The binder covers a basic surface of an AlpA family transcriptional regulator from Geobacteraceae, where arginine-rich loops and a short stretch of strand flank a helix bearing a tyrosine, an arginine and a lysine.

Target sequence: MNSRNELPGDGYVRLHQIIGQREITEEQAAANRKAGRGPRVARPAITPLFPISRAGWYAGIKKGIYPPPVKLSERIAAWPVDSIRALLDRHA

The starting design is a 94-residue minibinder: PPGGRLINDAELREVLRELLPSIVYIVHDMPGDEEDEQDMFMYLIMEYEKAKGVDIDAEKALKLFREVQLIIYDLKMEGVGSEEAIEILKKVLQ

The binder meets this surface mainly through its second and third helices and nearby loops. Nothing is measured in a lab: every structure and every outcome is a computed prediction. Each variant carries one binder edit and is compared with the current lead, initially the starting design.

The first variant, p.Met42Arg, is predicted to destabilize the complex severely. Binder Met42, on helix 2, rests against target Tyr58, and with arginine there the binder can no longer be placed reliably. A positive charge is probably unwelcome in a nonpolar contact on so basic a surface.

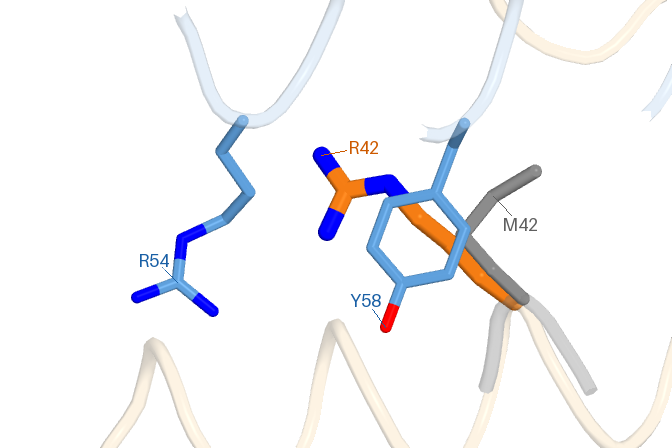
Close-up of p.Met42Arg, with the old side chain in gray, the new one in orange, and target Arg54 and Tyr58 in blue. Each close-up shows one of several predicted models, with close polar atoms joined by dashes; the text goes by what most predictions agree on, which may be fewer bonds.

With p.Met42Phe, predicted binding is much weaker. The ring reaches target Tyr58 and Ala55, but binder Leu62 loses target Arg54 and Ala55, and binder Met40 loses target Lys71. Being hydrophobic seems insufficient here, and the slim, flexible methionine stays.

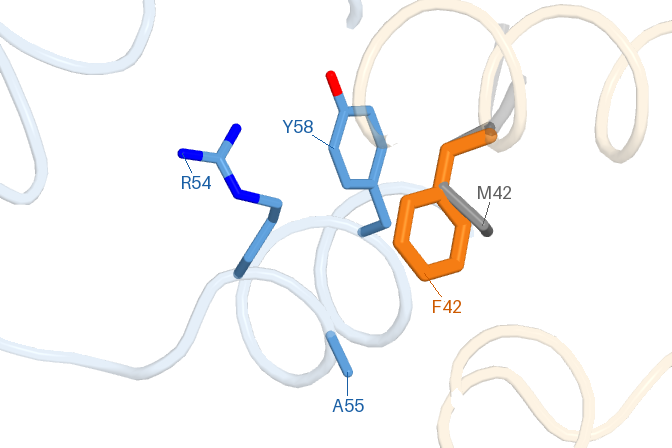
The p.Met42Phe edit beside target Arg54, Ala55 and Tyr58.

The loop edit p.Asp33Glu outperforms the starting design in silico and becomes the current lead. Aspartate forms a salt bridge with target Arg43, whereas glutamate lies against target Pro39 and hydrogen bonds to the backbone of target Arg40. Binder Glu34 also trades its contact with target Pro39 for a hydrogen bond to the Gly38 backbone. The extra methylene may give the reach needed to engage this target loop.

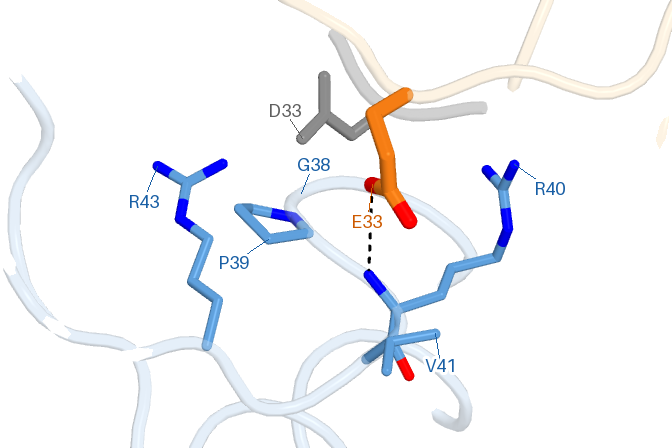
The p.Asp33Glu edit with target Pro39, Arg40 and Arg43.

Next, p.Asp39Leu is expected to hurt badly. Binder Asp39, on helix 2, touches target Leu15, pairs with target Arg54 and hydrogen bonds to target Tyr58. Leucine is roughly similar in shape but can make neither polar interaction, which likely explains why no dependable bound arrangement emerges.

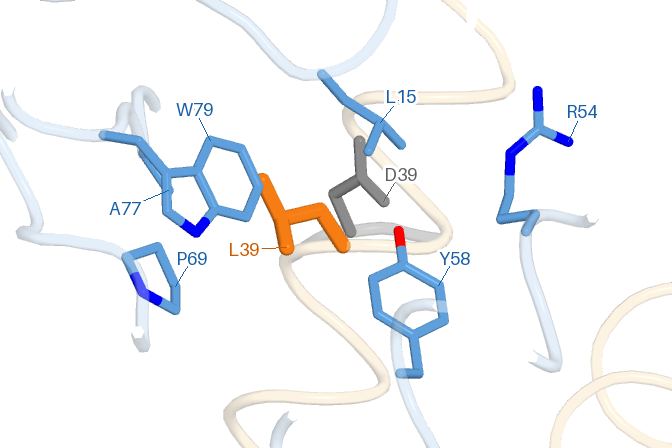
The p.Asp39Leu edit among target Leu15, Arg54 and Tyr58.

On helix 3, p.Leu70Gly is predicted to diminish binding. Leucine lies against target Arg37, while glycine offers that residue only a backbone hydrogen bond, and contacts along binder helix 2 shift. Lost packing and glycine's tendency to loosen helices are both plausible causes.

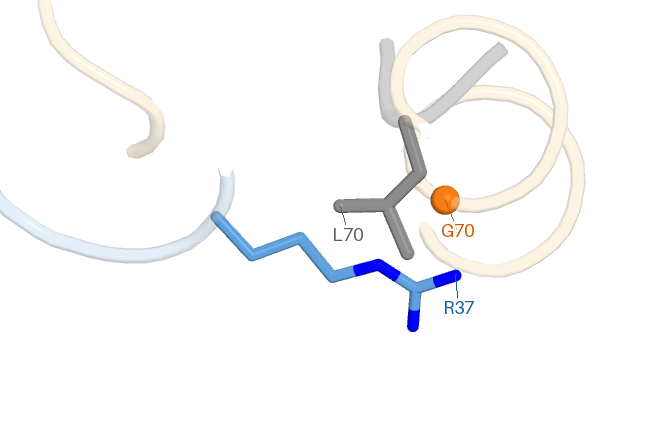
The p.Leu70Gly edit next to target Arg37.

The variant p.Glu35Trp underperforms in silico by a wide margin. Glutamate, early in helix 2, forms a salt bridge with target Arg43 and touches Arg54. Tryptophan spreads over target His16, Ile19, Gln21 and Arg54, but the salt bridge goes, as do the hydrogen bonds from binder residues 32 to 34 to the target loop. The added surface apparently cannot repay those polar losses.

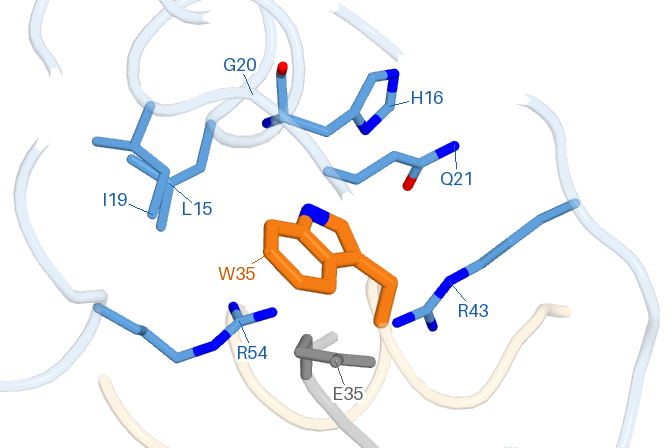
The p.Glu35Trp edit with target His16, Ile19, Gln21, Arg43 and Arg54.

Predicted binding is weaker with p.Glu49Gln. Binder Glu49, late in helix 2, both lies against target Lys62 and forms a salt bridge with it, while glutamine only grazes the lysine. Since the two side chains are nearly the same size, the charge appears to matter.

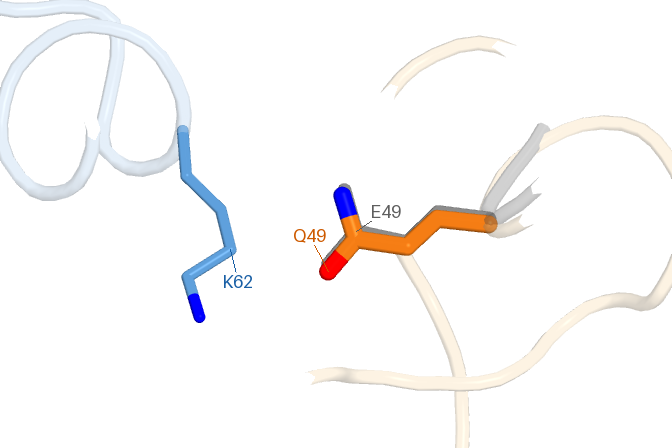
The p.Glu49Gln edit facing target Lys62.

At the same position, p.Glu49Ala is predicted to destabilize the complex greatly. Alanine lacks both the charge and the length that engage target Lys62, and the modelled placement of the binder becomes uncertain. Glu49 is retained.

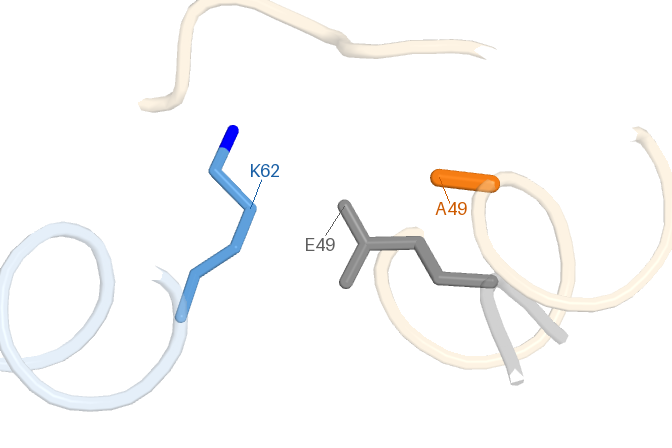
The p.Glu49Ala edit facing target Lys62.

The edit p.Asp57Tyr leaves predicted binding about the same and is not kept. In the loop before helix 3, either side chain merely brushes target Lys62, so there is probably little to gain or lose.

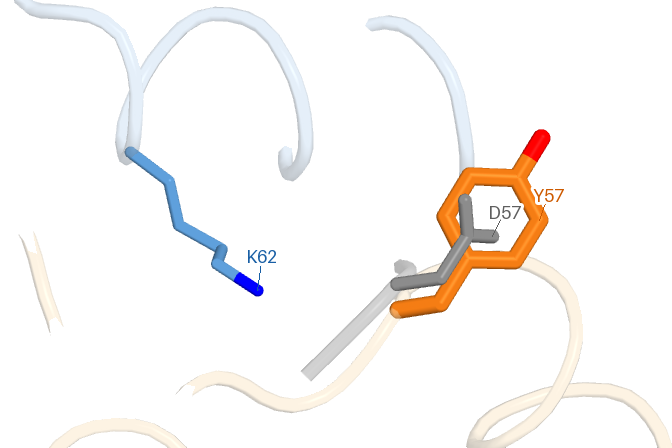
The p.Asp57Tyr edit near target Lys62.

In the loop before helix 2, p.Met30Leu is predicted to boost binding, and it joins Glu33 in the current lead. Both side chains sit against target Glu74 and Arg75, so the contacts do not explain the gain. Leucine may fill the same space with less flexibility to give up.

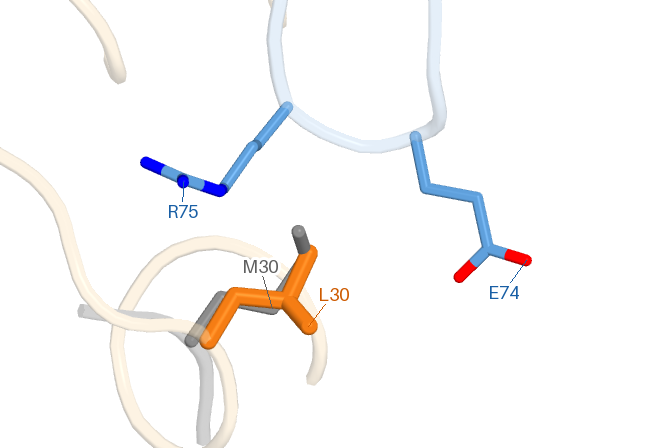
The p.Met30Leu edit against target Glu74 and Arg75.

Shortening a helix 2 amide with p.Gln38Asn is expected to hurt. Either residue touches target Arg54, but binder Glu33 and Glu34 lose their hydrogen bonds to the backbone of target Arg40 and Gly38. Asparagine suits helices less well and may unsettle the start of this one.

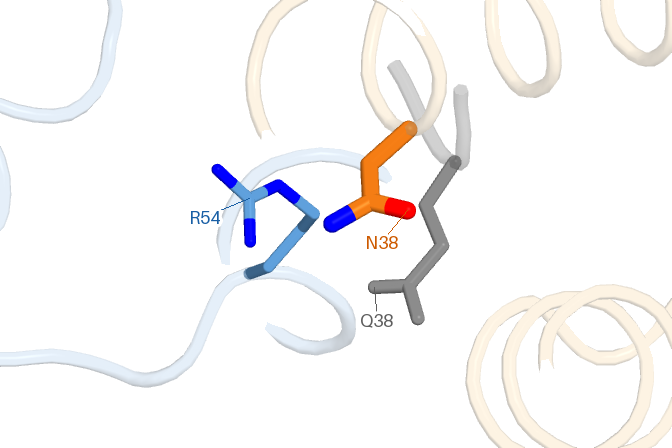
The p.Gln38Asn edit beside target Arg54.

With p.Leu70Asp, predicted binding is far weaker. Aspartate turns the packing against target Arg37 into a salt bridge, yet binder Leu30, Pro31 and Asp39 lose contacts with target Glu74, Arg75 and Leu15, respectively. Together with the glycine variant, this suggests that a nonpolar, helix-friendly residue is worth more here than a polar bond.

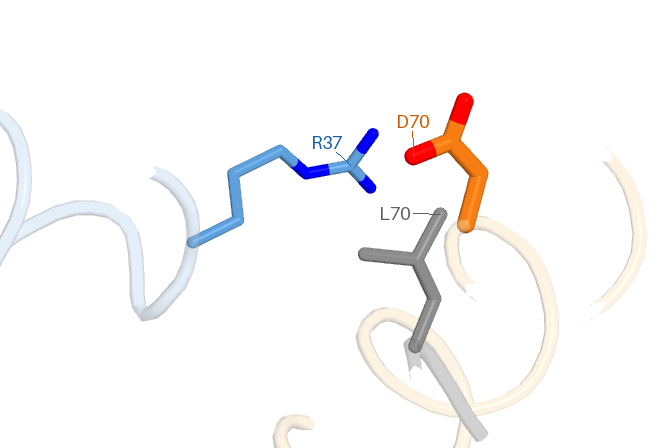
The p.Leu70Asp edit next to target Arg37.

The variant p.Asp36Asn performs on a par with the current lead in silico and is set aside. This helix 2 residue gives up its salbridge-forming charge but still touches target Arg14. Binder Glu33 now pairs with that arginine, which may compensate.

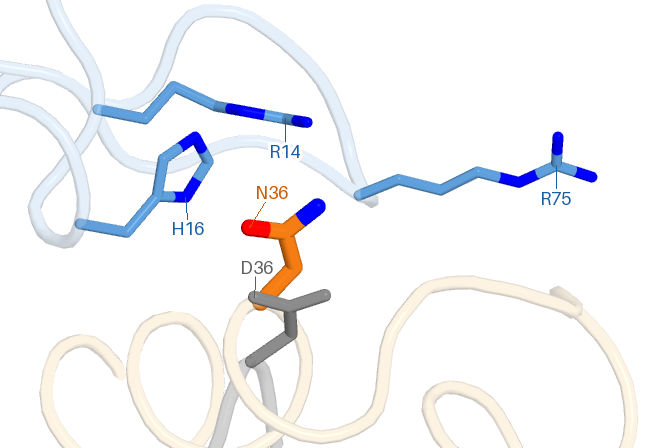
The p.Asp36Asn edit with target Arg14, His16 and Arg75.

Lengthening the same residue with p.Asp36Glu makes no appreciable difference to predicted binding. Glutamate keeps the salt bridge to target Arg14 and adds one to target Arg75, perhaps at the cost of ordering a longer side chain. Asp36 stays.

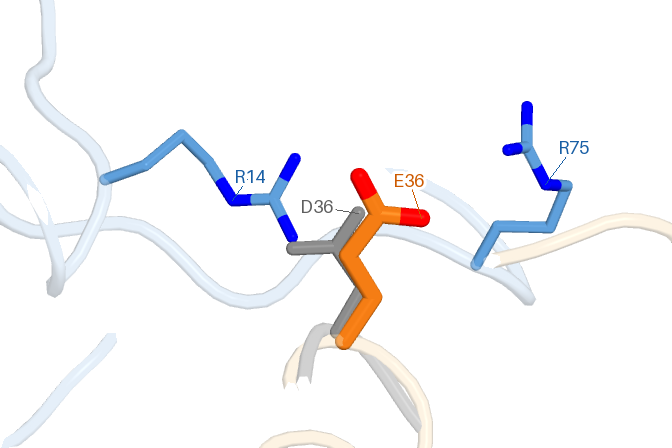
The p.Asp36Glu edit with target Arg14 and Arg75.

At the start of helix 2, p.Glu34Pro is predicted to stabilize the complex and is carried forward. Glutamate touches target Gly38 and hydrogen bonds to its backbone. Proline gives up that bond but nestles against target Gly38 and Pro39, while binder Glu33 gains packing against target Pro39 and Arg40. Proline often suits a helix's first turn, and it may hold this segment in a shape that fits the target loop.

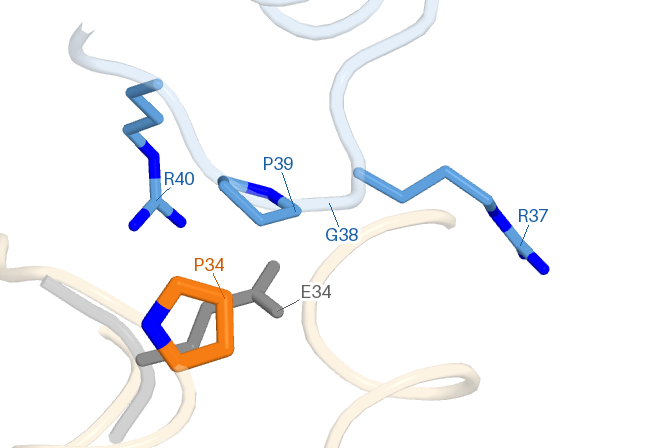
The p.Glu34Pro edit against target Gly38 and Pro39.

Further along that helix, p.Tyr43Ile gives stronger predicted binding and enters the current lead. Like tyrosine, isoleucine contacts target Pro69 and Lys71. Around it, binder Asp39, Met46 and Ala58 gain packing against target Tyr58, Lys62 and Ala59, respectively, though Asp39 loses target Leu15 and binder Met40 loses target Lys71. The smaller side chain may let the binder settle better against the target helix.

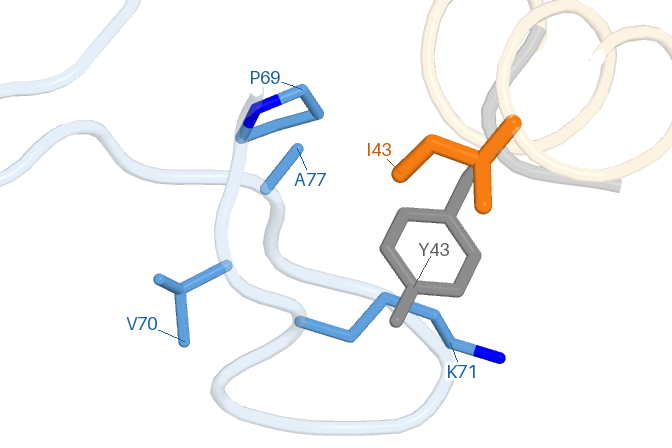
The p.Tyr43Ile edit beside target Pro69 and Lys71.

The edit p.Leu30Ile is expected neither to help nor to hurt, so leucine remains. Isoleucine covers the same target residues, Glu74 and Arg75, and a new backbone hydrogen bond from binder Pro31 to target Arg75 brings no evident benefit.

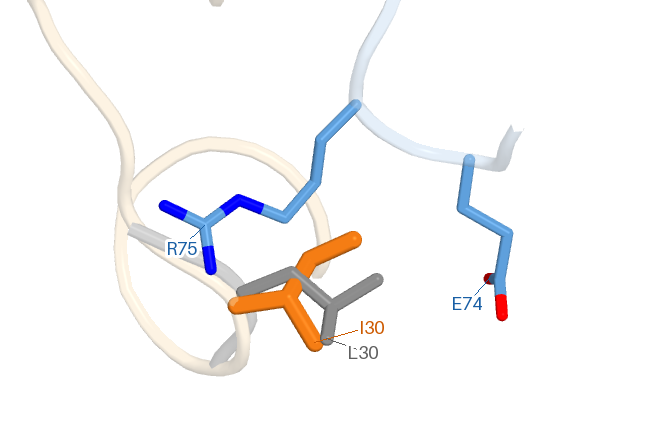
The p.Leu30Ile edit against target Glu74 and Arg75.

On helix 1, p.Tyr25Asp leaves predicted binding essentially unchanged and is not adopted. Tyrosine leans on target Glu74 and hydrogen bonds to it, while aspartate makes no lasting contact with the target. Binder Leu30 loses target Glu74 too, suggesting that this edge of the interface contributes little.

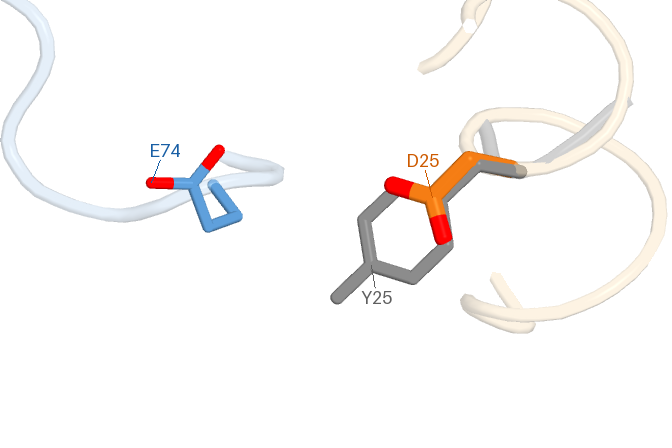
The p.Tyr25Asp edit near target Glu74.

The best design overall is p.Met30Leu/p.Asp33Glu/p.Glu34Pro/p.Tyr43Ile, which far outperforms the starting design in silico and has a confidently predicted interface.

Final sequence: PPGGRLINDAELREVLRELLPSIVYIVHDLPGEPEDEQDMFMILIMEYEKAKGVDIDAEKALKLFREVQLIIYDLKMEGVGSEEAIEILKKVLQ

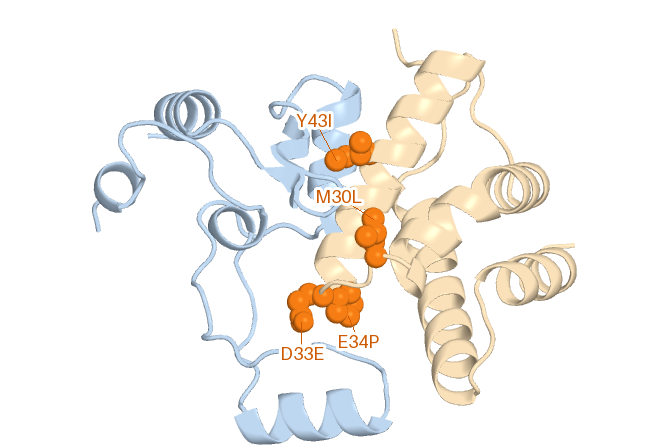
The whole final complex, with the target in pale blue, the binder in pale orange, and the side chains that differ from the start as orange spheres.

For this target, the predictions favor a helix that sets acidic side chains around a compact nonpolar center. Binder Glu35 pairs with target Arg43 and Arg54, Asp39 with target Arg54 and Tyr58, and Glu49 with target Lys62, and every uncharged replacement tried at these positions weakens predicted binding. Between them, the models prefer methionine at binder position 42 against target Tyr58, isoleucine over tyrosine at 43, and glutamine over asparagine at 38. On the flanks, they favor binder Glu33 and Pro34 along the target loop from Gly38 to Val41, a branched aliphatic residue at 30, and leucine at 70 against target Arg37. Binder positions 25, 36 and 57 tolerate the replacements tried.

The predictions disfavor a positive charge or an aromatic ring at binder position 42, bulk in place of the acid at 35, and glycine or aspartate at 70. Even on so basic a surface, an added salt bridge does not by itself mean stronger predicted binding.